An antibody Fv against a thioredoxin family protein

Our target is a thioredoxin family protein from Eubacteriales, with this sequence: MEIKILGTGCPKCRTIEENLEIALKELNIKAEVTSEGKLAEIVRYGVMITPALAIDDKVVYAGGKALSVEELKDLLAAVQADQ

Our binder is an antibody Fv, and it starts out like this: VH: QVQLVQSGAEVKKPGSSVKVSCKASGYLFTYPSISWVRQAPGQGLEYLGIIYPKNGKTNYNEKFKGRVTITADKSTSTAYMELSSLRSEDTAVYYCARHANLPYLLPYSSFVWGQGTMVTVSS VL: DVVMTQSPLSLPVTLGQPASISCRSSQSLLNSYGITALYWFQQRPGQSPRRLIYEASNRHSGVPDRFSGSGSGTDFTLKISRVEAEDVGVYYCMQNVQVPYTFGQGTKLEIK

The predicted pose of the binder on its target:
Amino acid sequence: MEIKILGTGCPKCRTIEENLEIALKELNIKAEVTSEGKLAEIVRYGVMITPALAIDDKVVYAGGKALSVEELKDLLAAVQADQ
Amino acid sequence: QVQLVQSGAEVKKPGSSVKVSCKASGYLFTYPSISWVRQAPGQGLEYLGIIYPKNGKTNYNEKFKGRVTITADKSTSTAYMELSSLRSEDTAVYYCARHANLPYLLPYSSFVWGQGTMVTVSS
Amino acid sequence: DVVMTQSPLSLPVTLGQPASISCRSSQSLLNSYGITALYWFQQRPGQSPRRLIYEASNRHSGVPDRFSGSGSGTDFTLKISRVEAEDVGVYYCMQNVQVPYTFGQGTKLEIK
Repeated sequence: MEIKILGTGCPKCRTIEENLEIALKELNIKAEVTSEGKLAEIVRYGVMITPALAIDDKVVYAGGKALSVEELKDLLAAVQADQ
Repeated sequence: QVQLVQSGAEVKKPGSSVKVSCKASGYLFTYPSISWVRQAPGQGLEYLGIIYPKNGKTNYNEKFKGRVTITADKSTSTAYMELSSLRSEDTAVYYCARHANLPYLLPYSSFVWGQGTMVTVSS
Repeated sequence: DVVMTQSPLSLPVTLGQPASISCRSSQSLLNSYGITALYWFQQRPGQSPRRLIYEASNRHSGVPDRFSGSGSGTDFTLKISRVEAEDVGVYYCMQNVQVPYTFGQGTKLEIK
């Protein structure tokens, strides 16, 4: 599973990154997590608001909020359930 | 892939109860929700209630208050719907449906329906 | 409860012609995340319902591109650009902005 955080350097972006790390650990999910901070690349995903999340190159969240650990756990479980 | 397989058809007498099972496979049972919907012969779809298997929380349609109970068994990945005090107007096909209850999740399929369980209530 | 109203309830259509089904809600279906919680299902004769459109306008995987959804707020439309024989059945809209989830009455599409 490859997870890309779209957006870096903002407080919400740092918060979602930290929460994602906790969520992955609590679910015992192995994932490669990277961040994309370049505006041109973020726009290429069709994202207008950060932070956003792409899993295996598909945008799964673009709400611009720092999702909580529990929200991220629910998101990760839902993505795996539909795979 | 996600699949919901329901228990077989039942014939019941008025005043009795029925318990329909819905076995889920192909996903983590505890994170999506399971809804129950029924359809009387020749009629439309009617929502009965929902369960969130993660915490067991339920919400029921007020119309069925006190008669419907929805439960989930995590160990078998199975949801159940029990309808008590059956009447002839409860004759219907009963469906379970799984959906992601995440208002922030983008373009994932959110609804998968079981095959349906016919419940006939007759004297 | 959110009341969902479909029209027409019966829709005879000639093969190859377009079909249009309206769904209206008694309140806005826009949720707090900016997503319109309106769904369309198809039920072919003798089958369980199957998913067509999610979040007002998005086709589910495997749904032919002749199906499209549109609308916002309280007014929604399902369109079939060219009706085929396999499209016979009943079409339902549903909201999940709040419980209890509610359905439209259904629109029976048939070939005349």

Let's look at the site. Much of it is helical, running from E70 to D82 near the target's C-terminus, with L27 on another helix. Alongside lie the strand residues K58, V60 and Y61, and the loop residues I29 and L67.

Target residues carry no prefix, while H: and L: mark the antibody's heavy and light chains, each numbered sequentially. Every structure here is computed, and every effect on binding is estimated from those models rather than measured. We compare each candidate with the working design, the best one so far. At the outset, that is the starting Fv, which cannot be placed on the target with confidence.

1. We begin in CDR-H3 with H:L106Q, and predicted affinity rises. The Fv now takes up a definite position, with the glutamine just grazing V59 and V60. So little contact hardly explains the gain, though a polar amide may suit the edge of this strand better than a hydrophobic leucine. This candidate becomes the working design.

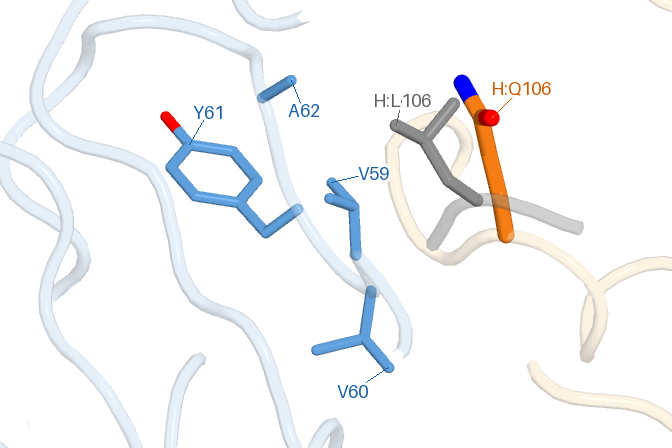
H:L106Q is shown beside V59, V60, Y61 and A62, with the old side chain in gray, the new one in orange and the target's residues in blue. Here and below, any dashes link polar atoms that lie close in one sampled model; the text follows the consensus of the predictions, so the two can differ.

2. Over in CDR-H1, H:Y31N is predicted to impair binding. The tyrosine rests against D74 and A77 on the helix, and with asparagine the complex can no longer be modelled reliably. A small amide probably cannot cover the surface that the ring does. We keep the tyrosine.

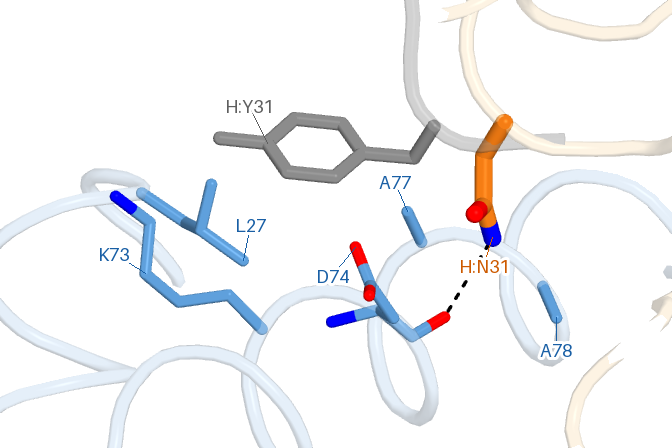
H:Y31N is shown with target residues L27, K73, D74, A77 and A78.

3. Now take H:R98M, at the base of CDR-H3, which is expected to reduce affinity. The arginine forms a salt bridge with D82. Methionine is long but uncharged, and with it the Fv's placement becomes uncertain. That suggests the charge pair helps anchor the antibody at the end of the helix, and H:R98 stays.

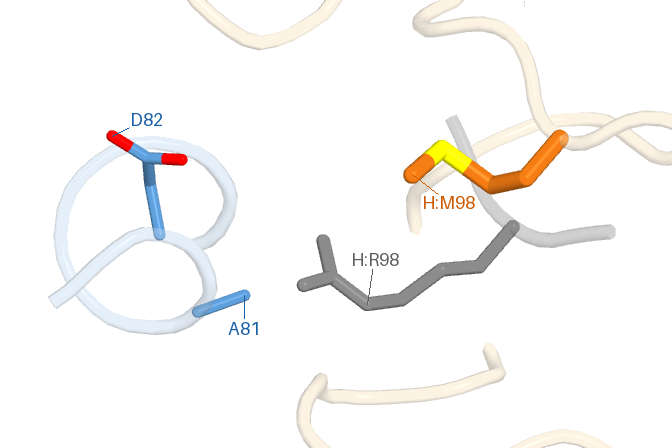
H:R98M is shown near the target's A81 and D82.

4. H:Y104F removes a hydroxyl from CDR-H3, and predicted affinity is about unchanged. Either ring lies against Y61, L67 and E71, so the hydroxyl seems dispensable in this setting. Elsewhere, H:Y27 picks up A81 and H:L102 picks up E71, to no clear benefit. The working design stays as it is.

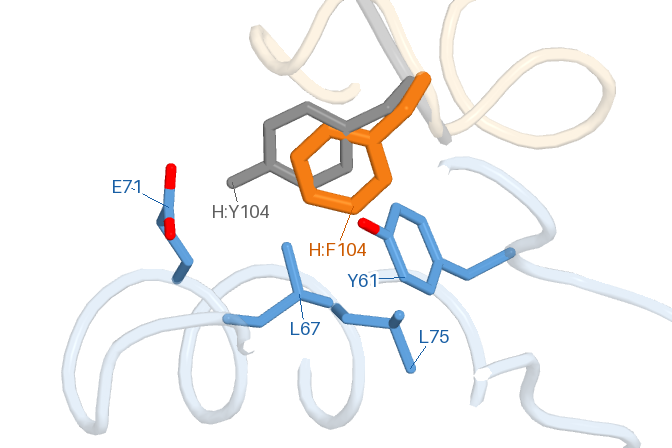
H:Y104F is shown among target residues Y61, L67, E71 and L75.

5. Further along that loop, H:P107N gives what is expected to be a much stronger binder. Proline only brushes K58. Asparagine packs against it, hydrogen-bonds to it through the backbone, and also forms a hydrogen bond to the backbone of V59. Next door, H:Q106 settles onto V59 and V60, while H:Y27 meets A81. Plausibly, trading a rigid ring with no backbone NH for a flexible, polar residue lets the loop fit along the strand. We carry this change forward.

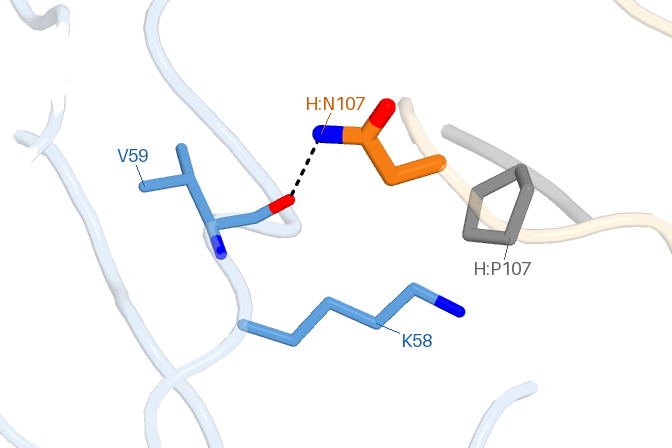
H:P107N is shown next to the target's K58 and V59.

6. With H:L102F, also in CDR-H3, predicted affinity falls sharply. Leucine sits against D74, and phenylalanine reaches both D74 and L75. Meanwhile H:L28 gains A77, and H:Q106 loses V59. These contacts don't account for so large a drop, although the bulkier ring may push the loop out of its preferred position. The leucine remains.

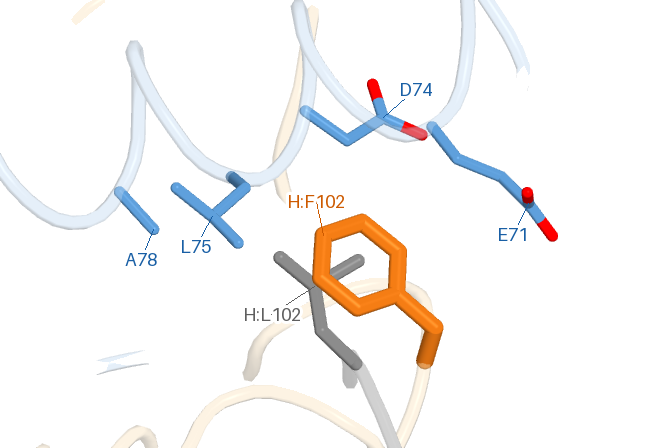
H:L102F is shown with target residues E71, D74, L75 and A78.

7. What about exchanging one isomer for another in CDR-H3? H:L105I is expected to hurt. Leucine spans V60 on the strand and L75 on the helix, whereas isoleucine holds only L75. Branching closer to the backbone apparently gives a poorer shape for this hydrophobic patch, so we stay with leucine.

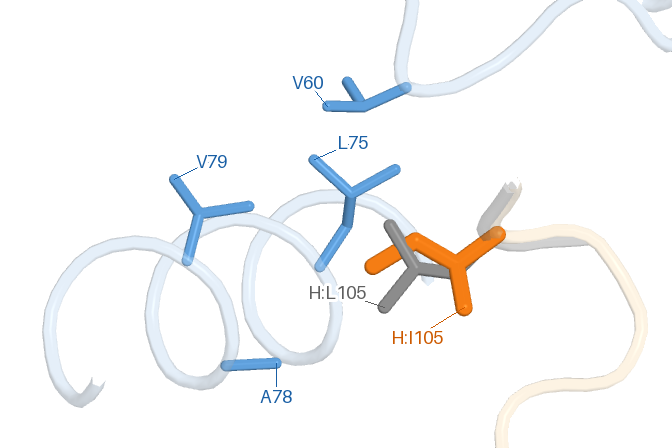
H:L105I is shown beside the target's V60, L75, A78 and V79.

8. We revisit a CDR-H3 position with H:Q106F, and this candidate is expected to be a weaker binder. Both residues pack against V60 and share a backbone-to-backbone hydrogen bond with it, but phenylalanine trades V59 for A62. Since leucine also trails glutamine, this spot may prefer a polar side chain to a hydrophobic one. We retain H:Q106.

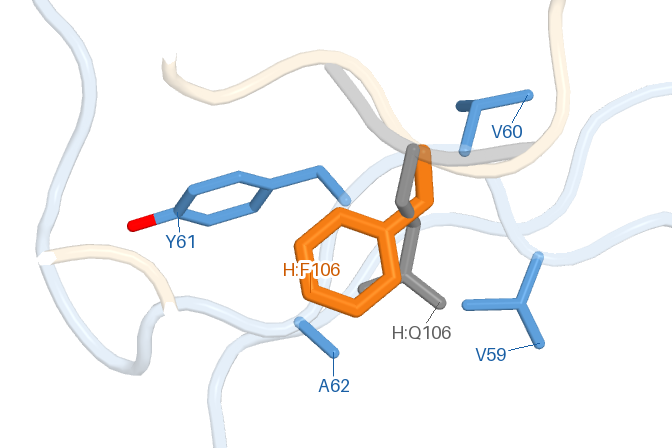
H:Q106F is shown along target residues V59 to A62.

9. Back in CDR-H1, H:Y31R leaves predicted affinity essentially level. In the working design, tyrosine contacts L27, K73, D74 and A77. Arginine gives up L27, keeps the others and forms salt bridges with E70 and D74. Elsewhere, H:Y108 gains packing against A78 and a hydrogen bond to its backbone. But the new positive charge also sits near K73, and that repulsion, together with the lost packing, may cancel the gains. We continue with tyrosine.

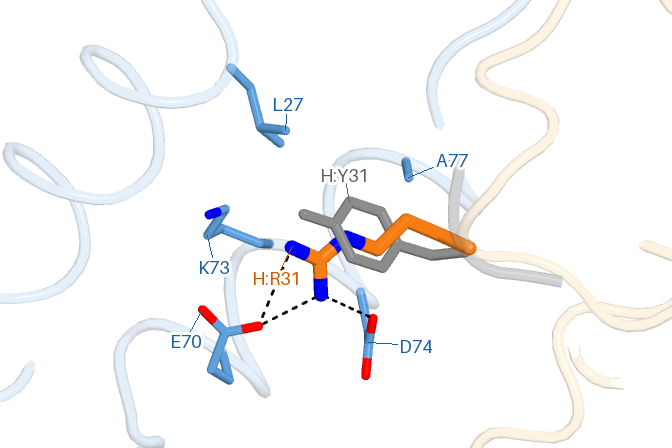
H:Y31R is shown with the target's L27, E70, K73, D74 and A77.

10. H:N107W, in CDR-H3, is predicted to impair binding severely. Asparagine has its hydrogen bonds with K58 and V59, while the tryptophan candidate yields no trustworthy arrangement of the complex. The likely reading is that a large indole neither fits against the strand nor replaces those polar interactions. We set it aside.

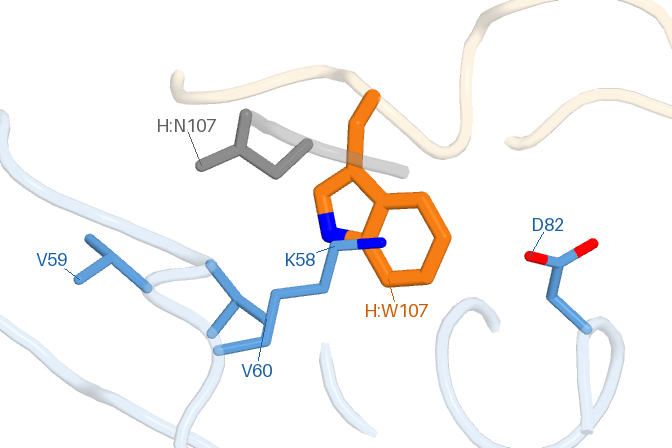
H:N107W is shown near target residues K58, V59, V60 and D82.

11. H:L102R puts a positive charge into CDR-H3, and it is expected to reduce affinity greatly. Because leucine lies against D74, you might imagine arginine making a salt bridge there. Instead, the Fv loses its well-defined placement. Taken with the phenylalanine result, this suggests a snug space that suits leucine and resists larger side chains. H:L102 stays.

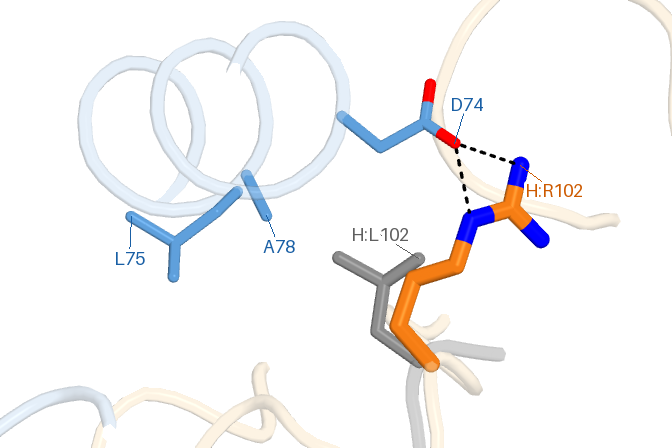
H:L102R is shown beside the target's D74, L75 and A78.

12. Toward the far end of CDR-H3 we have H:Y108S, and predicted affinity falls. Tyrosine covers K58, V60, V79 and D82, linking strand and helix. Serine scarcely reaches D82, and H:Q106 slips off V59 as well. The small side chain probably leaves a gap, so this change is not kept.

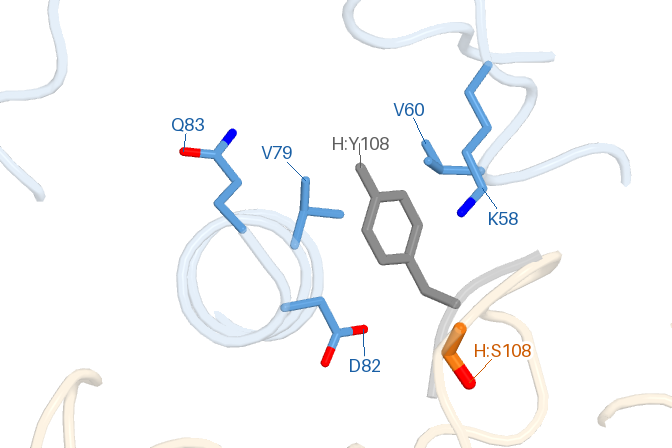
H:Y108S is shown with target residues K58, V60, V79, D82 and Q83.

13. At the same position, H:Y108E is expected to hurt a great deal. The ring's broad packing gives way to a glancing contact with K58, and H:Q106 again loses V59, although H:P32 gains A81. Glutamate may compound the loss of the ring by bringing a negative charge near D82. The working design is unchanged.

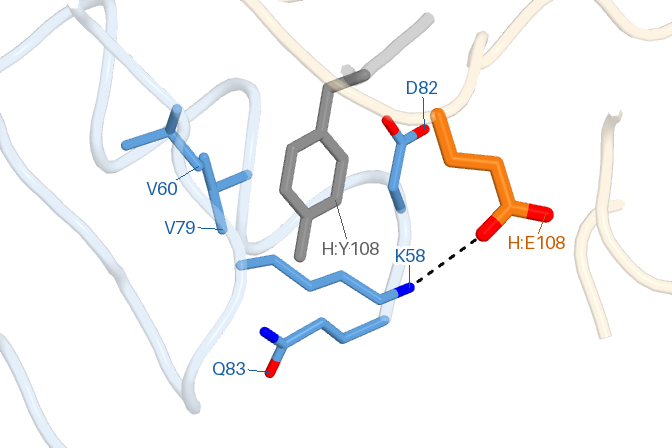
H:Y108E is shown among the target's K58, V60, V79, D82 and Q83.

14. Now two CDR-H3 neighbours change together, H:N107E/H:Y108H, and the pair is predicted to improve binding. Glutamate replaces the asparagine's hydrogen bonds and packing with a salt bridge to K58. Histidine leaves K58 and V60, lies against A78, V79 and D82, and hydrogen-bonds to D82. Elsewhere, H:L28 gains A77, H:Y31 loses D74, and H:Y104 loses both L67 and a hydrogen bond to the backbone of E71. The new residues may divide the work between strand and helix, but we can't credit either alone. Both enter the working design.

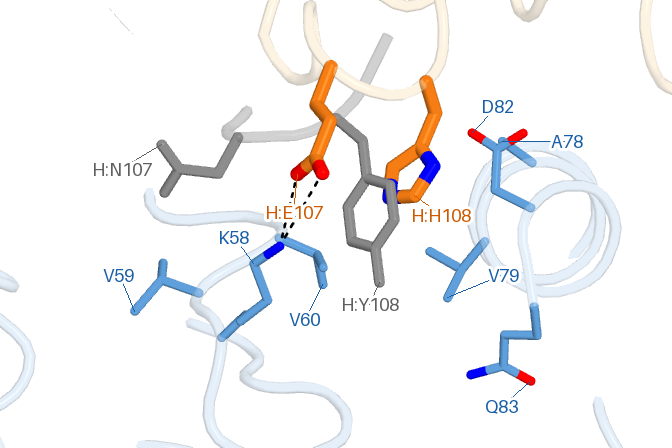
H:N107E/H:Y108H is shown with target residues including K58, V59, V60, A78, V79 and D82.

15. Staying in CDR-H3, H:Y104F/H:E107N is expected to be a far weaker binder. Phenylalanine keeps the tyrosine's contacts with Y61 and L75 and adds L67 and E71. Asparagine recovers its hydrogen bonds with K58 and V59, at the cost of the salt bridge. Around them, H:Y31 gains D74, H:L105 gains L75 and H:Q106 gains V59, while packing is lost between H:L28 and L27, H:R98 and A81, and H:H108 and A78. Since H:Y104F alone is neutral in candidate 4, suspicion falls on the missing salt bridge, though the background differs and neither change is isolated here. We adopt neither.

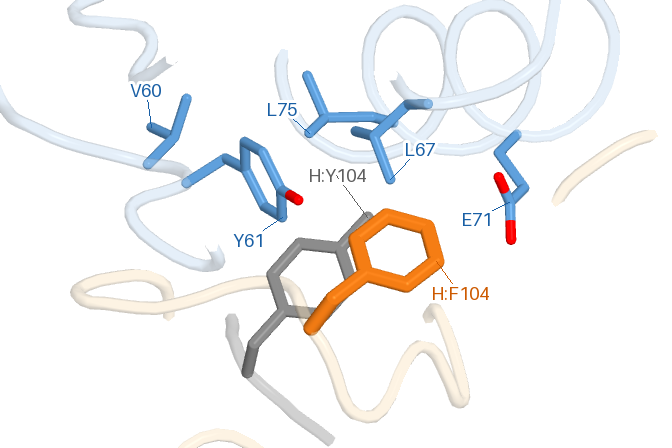
The H:Y104F change is shown beside target residues V60, Y61, L67, E71 and L75.

The best design overall is therefore candidate 14, which carries H:L106Q/H:P107E/H:Y108H relative to the start and is expected to be a much stronger binder. Here is its sequence: VH: QVQLVQSGAEVKKPGSSVKVSCKASGYLFTYPSISWVRQAPGQGLEYLGIIYPKNGKTNYNEKFKGRVTITADKSTSTAYMELSSLRSEDTAVYYCARHANLPYLQEHSSFVWGQGTMVTVSS VL: DVVMTQSPLSLPVTLGQPASISCRSSQSLLNSYGITALYWFQQRPGQSPRRLIYEASNRHSGVPDRFSGSGSGTDFTLKISRVEAEDVGVYYCMQNVQVPYTFGQGTKLEIK

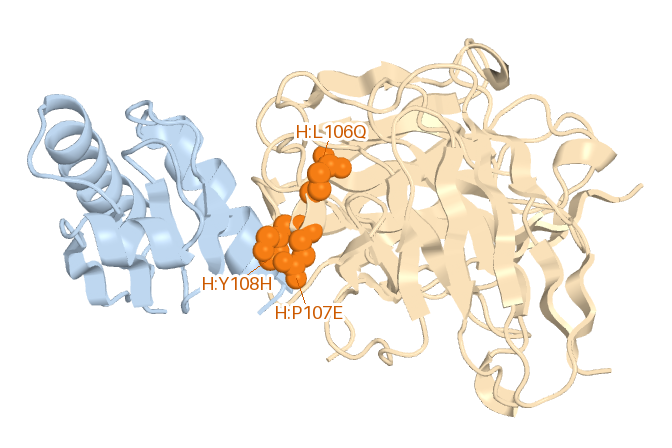
The whole final complex is shown with the target in pale blue, the binder in pale orange and the side chains that differ from the start as orange spheres.

So what does this target want from a binder? In the confidently modelled final complex, CDR-H3 carries the centre of the interface, with salt bridges around it. H:E107 pairs with K58, H:K54 in CDR-H2 with E70 and D74, and both H:R98 and the framework residue L:R51 with D82. H:Y27, H:L28 and H:Y31 cover the helical surface, and H:Q3 hydrogen-bonds to the backbone of A81.

The predictions favor arginine at H:98, leucines at H:102 and H:105, an aromatic ring at H:104 and glutamine at H:106. They favor a polar residue at H:107 beside a ring at H:108, with glutamate and histidine the best pairing tried. At H:31 they favor a side chain with reach, either tyrosine or arginine.

They argue against removing the charge at H:98, enlarging H:102, moving the branch at H:105, or putting leucine or phenylalanine at H:106. They also disfavor asparagine at H:31, proline or tryptophan at H:107, and serine or glutamate at H:108. Charge appears to pay off only where the side chain also fits the surface.